Client: My target is a STAS/SEC14 domain-containing protein from Cytophagales, possibly just one domain of it: MEVVLTVGQSQTLWDAENKIIKLYFAGDMTDDAYKEFWTKTIDYGEKLQVNRIIIDQRDIGNVSFNARGWVVINAFPRIKRVLPNNIVAGVLGSNKIVQKTGMQYLLKAFKTLTGYKVEIFATQEEAIAFICSSNKPVQVPA

My starting minibinder is: DKEEIKIIIELLKELLGLIPQQLKYLDEIAKRVRKSDGGDEEELEEIKRFKREGKSDYKILKDKLKELEKQQ

Predicted starting complex, target first:
């Protein structure tokens, strides 16, 4: 995968073979960094019309409740508006109890707002297999 | 879209309900730190900071919820 964005320790990666965008969350994130990471990643996904997402939260640190609320208000509705309507996502979840609660909330919120297919996996390989069997990749003009 | 805003309002109400639960959990952690580690001041101060941040987040989110409810 190619790194296409870095915000703090977090990275957005592009798998050109499978047409998957990966959000790799790592470390503690300030509200501004968390918002920037989501915003710029969605910008990249919109440009490419991405319909395949991996959300990797295994190394995520502290993220505020306010930042999580912002994602529900702003980021998830934007994904629904600007990306294709056949998105499939795989989540690589945190085992830490506090971060697990936040992840489960956002997973529920995403499913409720979009109705898209989202599943949690132990490994990236399992997530890729699920995603690639669930839809066809969008064709990218460039 | 009015239906999407209604869903967001309900999701924010759920998030607001989670914050007091986490504040209570932080209180329980603080009690265990005092008993187990002889009251490690750095850990206890970190918990106080998380509680302040959680209370601040609650207020901010409640105000955002009120703003969204005006759009109904």
């Amino acid at each position: 995968m190619e790194v296409v964005l870095t915000v703090g320790q977090s990275q957005t990666l592009w798998d050109a073979e499978n047409k998957i965008i990966k959000l790799y969350f790592a470390g503690d994130m300030t509200d501004d960094a968390y918002k920037e990471f989501w915003t710029k990643t969605i910008d990249y996904g919109e440009k490419l019309q991405v319909n395949r997402i991996i959300i990797d939260q295994r190394d995520i640190g502290n993220v505020s409740f306010n930042a999580r609320g912002w994602v529900v208000i702003n980021a998830f509705p934007r994904i629904k508006r600007v990306l294709p309507n056949n998105i499939v996502a795989g989540v690589l979840g945190s085992n830490k109890i506090v971060q697990k609660t936040g992840m489960q909330y956002l997973l529920k919120a995403f499913k409720t707002l979009t109705g898209y297919k989202v599943e949690i996996f132990a490994t990236q390989e399992e997530a890729i297999a699920f995603i690639c069997s669930s839809n066809k990749p969008v064709q990218v003009p460039a | 879209d009015k239906e999407e805003i209604k869903i967001i309002i309900e999701l924010l109400k759920e998030l607001l309900g989670l914050i007091p639960q986490q504040l209570k959990y932080l209180d329980e952690i603080a009690k265990r730190v005092r008993k187990s580690d002889g009251g490690d001041e750095e850990e206890l101060e970190e918990i106080k900071r998380f509680k302040r941040e959680g209370k601040s987040d609650y207020k901010i989110l409640k105000d955002k919820l009120k703003e969204l409810e005006k759009q109904q």

Where does it sit?

Consultant: Its two helices lie against a mostly helical, hydrophobic target surface that includes Phe65, Val72, Ile73, Tyr105 and Leu113. The binder's first helix supplies most of the contacts, while the second covers the target's Phe65, Asn66 and Ile73. None of these binders has been made or assayed, so every structure and binding effect is a prediction.

Client: With that design as the baseline, what does L18I do in the first helix?

Consultant: Predicted affinity is far lower. The binder's Leu18 rests against the target's Tyr105, but with isoleucine there is no reliable pose. Branching next to the backbone may fit awkwardly here, though no contacts are available to confirm it.

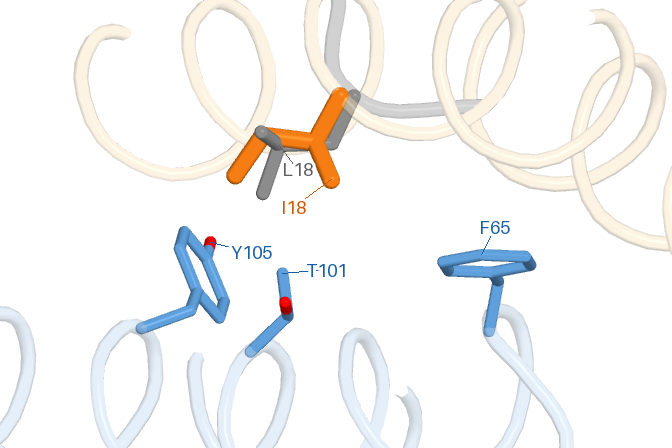
L18I overlaid on the earlier pose near Phe65, Thr101 and Tyr105, with the old side chain gray, the new one orange and target residues blue. These views use one predicted model apiece and draw its polar contacts as dashes; some don't hold up in repeat predictions, and the text doesn't count them.

Client: What about L15W, a turn earlier?

Consultant: It is a much poorer predicted binder. Leu15 touches the target's Phe65 and Tyr105, and tryptophan adds Val72 and Leu106. However, the pose shifts, and the losses include the backbone hydrogen bond between the binder's Leu11 and the target's Tyr105. The large ring probably makes room by displacing the binder.

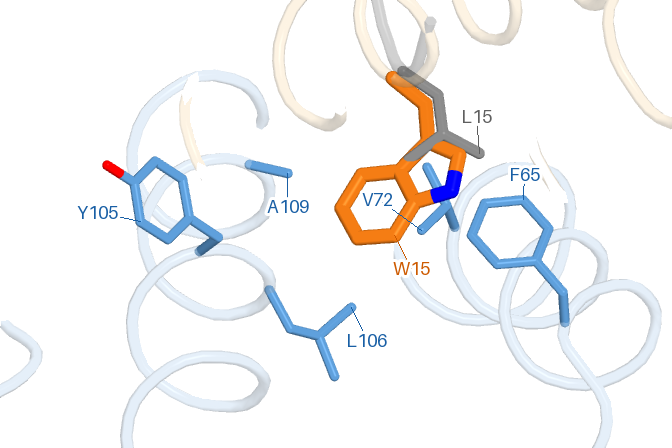
L15W near Phe65, Val72, Tyr105 and Leu106, with the old binder overlaid on the new pose.

Client: And Y25K, further along that helix?

Consultant: That scores far below the baseline. The binder's Tyr25 lies against the target's Ile97, and the lysine variant has no dependable placement. A flexible, charged chain is presumably a poor substitute for a ring on this nonpolar patch.

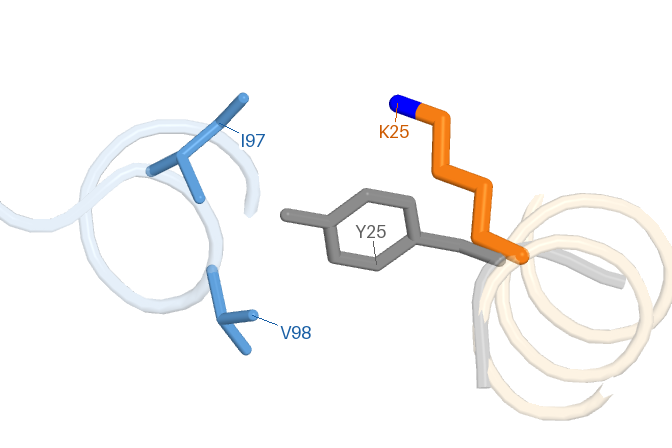
Y25K overlaid on the earlier pose, beside Ile97 and Val98.

Client: In the second helix, how does L61W fare?

Consultant: It is much less likely to bind, by the model. The binder's Leu61 nestles against the target's Phe65 and Asn66. Tryptophan leaves the pose uncertain, perhaps because the space is too tight for it.

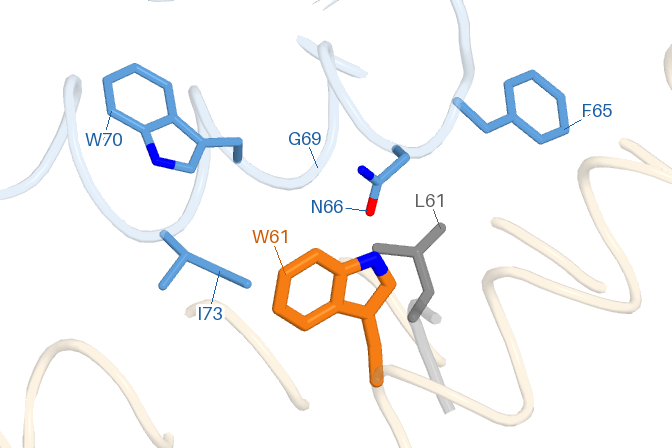
L61W with Phe65, Asn66, Gly69, Trp70 and Ile73.

Client: What happens with K64T?

Consultant: Predicted affinity drops sharply. The binder's Lys64 hydrogen-bonds to the target's Asn66 and also leans on Ile73. No convincing complex emerges with threonine, which is probably too short to do both jobs.

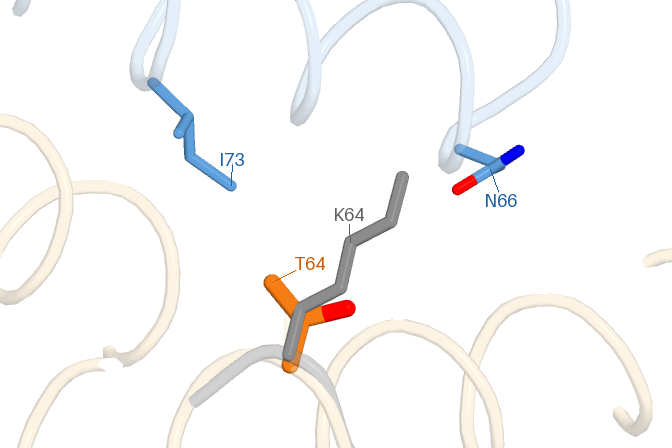
K64T overlaid on the earlier pose, near Asn66 and Ile73.

Client: What does E53K do, earlier in that helix?

Consultant: It is a better predicted binder and becomes the baseline. The binder's Glu53 only grazes the target's Asn62, whereas lysine forms a salt bridge with the target's Asp31. Pairing opposite charges likely explains the gain, which comes even though the binder's Glu14 stops packing against the target's Tyr105.

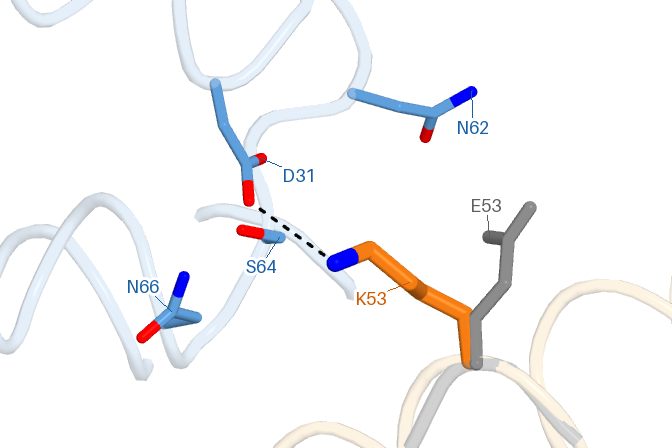
E53K with Asp31, Asn62, Ser64 and Asn66.

Client: With Lys53 carried forward, what about I7Q in the first helix?

Consultant: It scores about level with the baseline and is not kept. Ile7 touches the target's Leu113, while glutamine touches Thr112 instead, as the binder's Leu11 now does too. This position seems peripheral enough to accept a polar side chain.

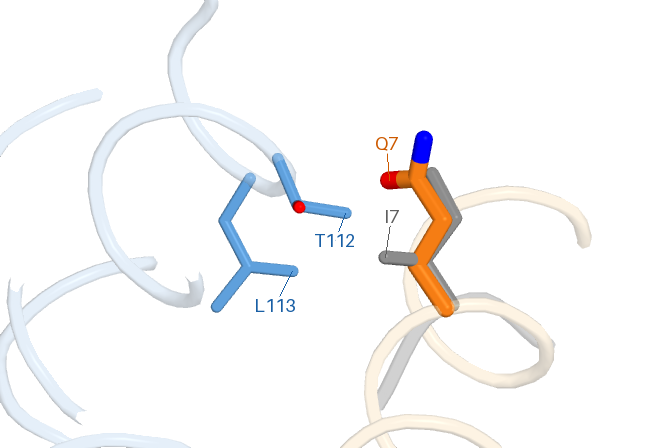
I7Q beside Thr112 and Leu113.

Client: And I19Q?

Consultant: This round gives a far poorer predicted binder. Both isoleucine and glutamine contact the target's Phe65, and the binder's Leu15 even gains the target's Arg68. The contacts alone don't explain the drop, but an amide may suit that ring less well than a compact hydrocarbon does.

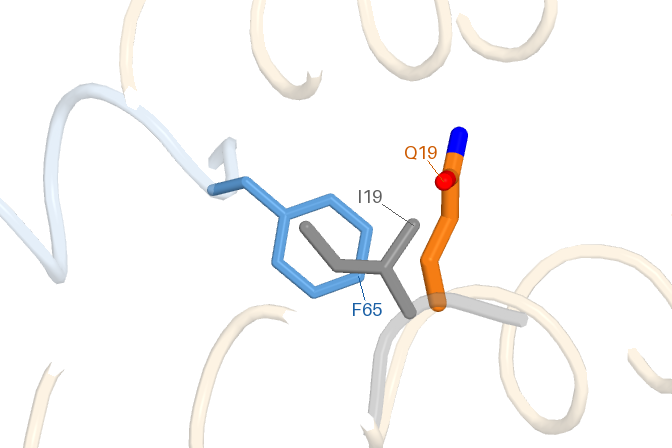
I19Q beside Phe65.

Client: What comes of L18G?

Consultant: Predicted affinity is essentially unchanged, so leucine stays. In this baseline Leu18 touches the target's Thr101 and Tyr105, while glycine makes no lasting contact. New contacts may compensate, with the binder's Glu14 returning to the target's Tyr105 and its Leu15 reaching Arg68. Taken with L18I on the starting design, this suggests that an ill-fitting side chain here costs more than an absent one.

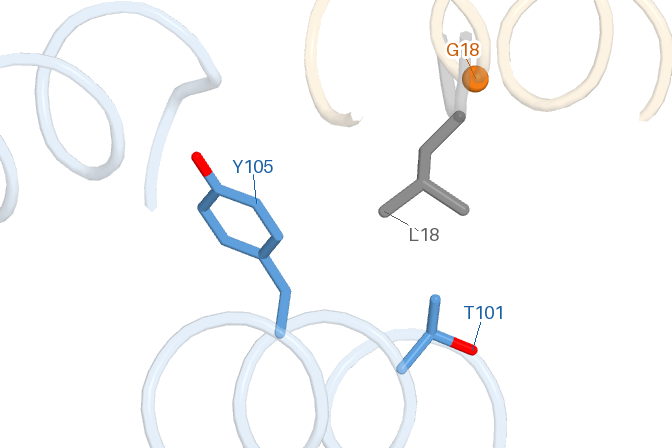
L18G with Thr101 and Tyr105.

Client: How does L12W compare?

Consultant: It scores below the baseline. Leu12 contacts the target's Ile73, and tryptophan also reaches Gly69. Meanwhile, the binder's Asp57 loses its packing on the target's Phe65, and its Leu61 loses Asn66. The added bulk may nudge the second helix out of place.

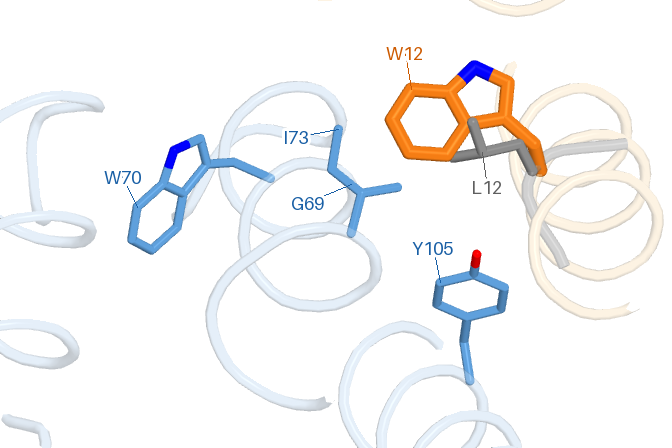
L12W with Gly69, Trp70, Ile73 and Tyr105.

Client: What about L15I?

Consultant: It is about as likely to bind, by the model, and the baseline stands. Isoleucine keeps leucine's contacts with the target's Phe65 and Tyr105 and adds Arg68, while the binder's Asp57 stops packing on Phe65. Given the tryptophan result, size appears to matter more here than branching.

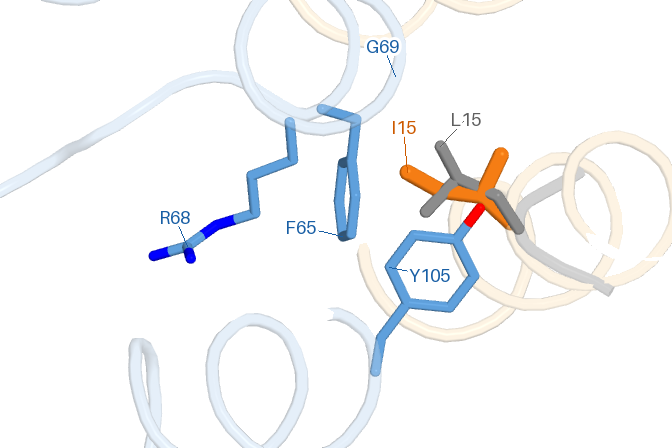
L15I with Phe65, Arg68, Gly69 and Tyr105.

Client: And L61F, in the second helix?

Consultant: Predicted affinity is much lower. Where leucine fits against the target's Phe65 and Asn66, phenylalanine yields no trustworthy pose. Both aromatic replacements behave alike, which suggests there is too little room for a ring.

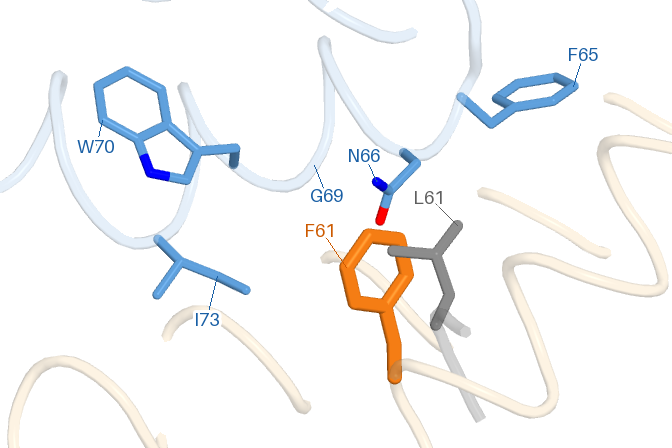
L61F with Phe65, Asn66, Gly69, Trp70 and Ile73.

Client: Back in the first helix, what does I8W do?

Consultant: It scores far below the baseline. The binder's Ile8 bridges the target's Ile73 and Leu113. Tryptophan keeps Ile73 and picks up Val72 and Pro77, but gives up Leu113. It apparently cannot sit where isoleucine does, and the new contacts do not make up for that.

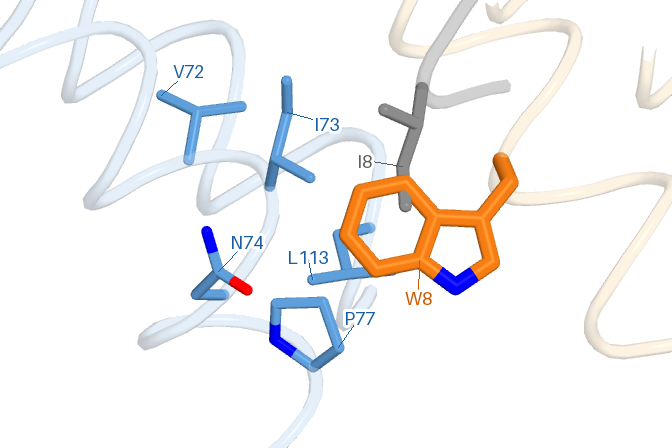
I8W with Val72, Ile73, Pro77 and Leu113.

Client: How does I19H fare?

Consultant: It is far less likely to bind, by the model. Histidine still meets the target's Phe65, but the binder's Asp57 loses both its packing on that residue and its hydrogen bond to the Phe65 backbone. The polar ring may disturb how the two helices meet around it.

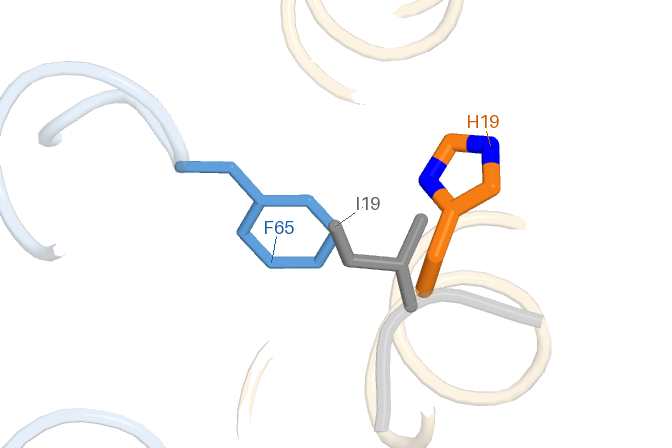
I19H beside Phe65.

Client: And I19F?

Consultant: It is a much poorer predicted binder. The contact with the target's Phe65 persists and neighbors gain others, but the binder's Asp57 again loses both links to Phe65, and its Ile8 loses the target's Leu113. Since polar and nonpolar replacements all do badly, isoleucine's particular shape probably matters, beyond its hydrophobicity.

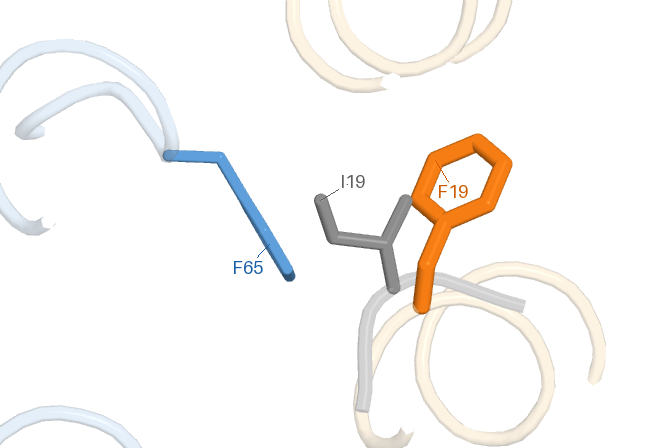
I19F beside Phe65.

Client: What happens with I8A?

Consultant: Predicted affinity falls steeply. Alanine loses isoleucine's contact with the target's Ile73 and only brushes Leu113, probably leaving a gap. With tryptophan also faring badly, this position seems to need a medium-sized hydrophobic side chain.

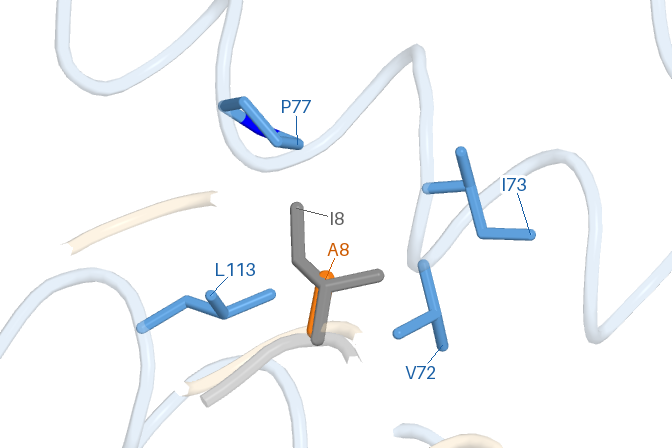
I8A with Val72, Ile73, Pro77 and Leu113.

Client: What about L11Y?

Consultant: The variant scores far below the baseline. Leu11 sits against the target's Val72, Ala109 and Leu113. Tyrosine keeps Ala109 and the backbone hydrogen bond to the target's Tyr105, and adds hydrogen bonds to Thr112 and the Lys108 backbone, but it leaves Val72 and Leu113. Those polar bonds seem a poor trade for the lost hydrophobic packing.

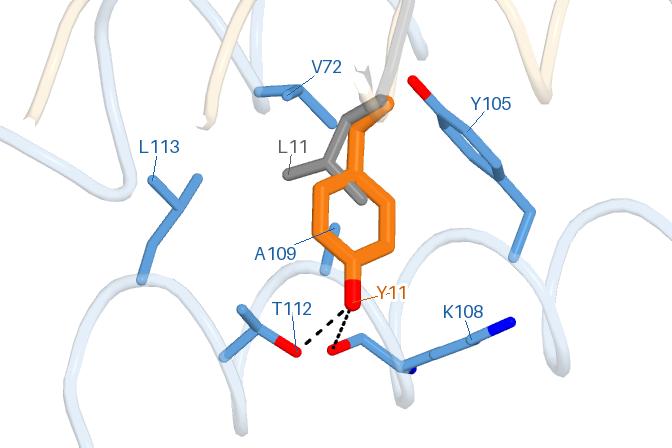
L11Y with Val72, Tyr105, Lys108, Ala109, Thr112 and Leu113.

Client: And Q22Y?

Consultant: Predicted affinity is higher, and this becomes the baseline. The binder's Gln22 touches the target's Phe65, and tyrosine keeps that contact while extending to Val98. The ring plausibly helps by covering more nonpolar surface. The binder's Lys64 also regains its hydrogen bond to the target's Asn66, although it now lies near the like-charged Lys35 of the target.

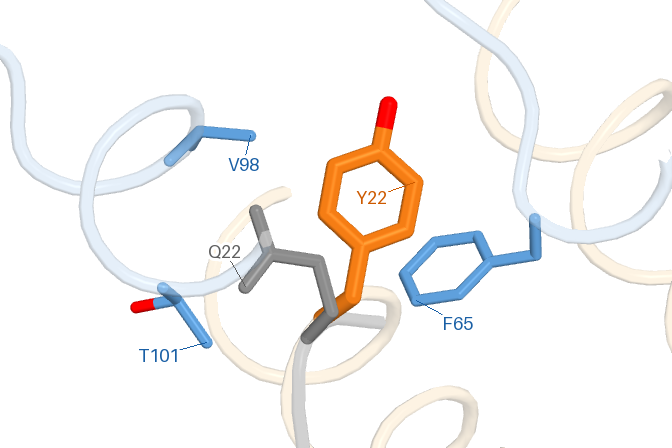
Q22Y with Phe65, Val98 and Thr101.

Client: Which design comes out best overall?

Consultant: E53K+Q22Y, a far better predicted binder than the starting design, with a confidently modelled interface: DKEEIKIIIELLKELLGLIPQYLKYLDEIAKRVRKSDGGDEEELEEIKRFKRKGKSDYKILKDKLKELEKQQ

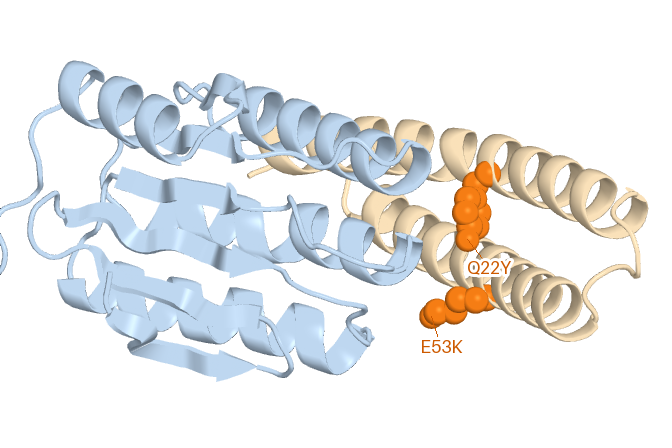
The final complex, with the target pale blue, the binder pale orange and the side chains changed by E53K+Q22Y as orange spheres.

Client: So what does this target want from a binder?

Consultant: The predictions favor a closely fitted aliphatic core. That means the binder's Ile8, Leu11 and Leu12 over the target's Val72, Ile73 and Leu113, and the binder's Ile19, Leu61 and leucine or isoleucine at 15 around the target's Phe65.

Aromatic rings are favored further out, at binder positions 22 and 25, toward the target's Ile97 and Val98. On the second helix, the predictions favor Lys53 opposite the target's Asp31 and the long Lys64 reaching its Asn66. The binder's Asp57 hydrogen-bonds to the target's Phe65 backbone, though it is never mutated on its own. Binder position 7 tolerates glutamine, and 18 tolerates glycine.

They argue against aromatic rings in the core, even when those add contacts, and against alanine at binder position 8, isoleucine at 18, glutamine at 19, lysine at 25 and threonine at 64.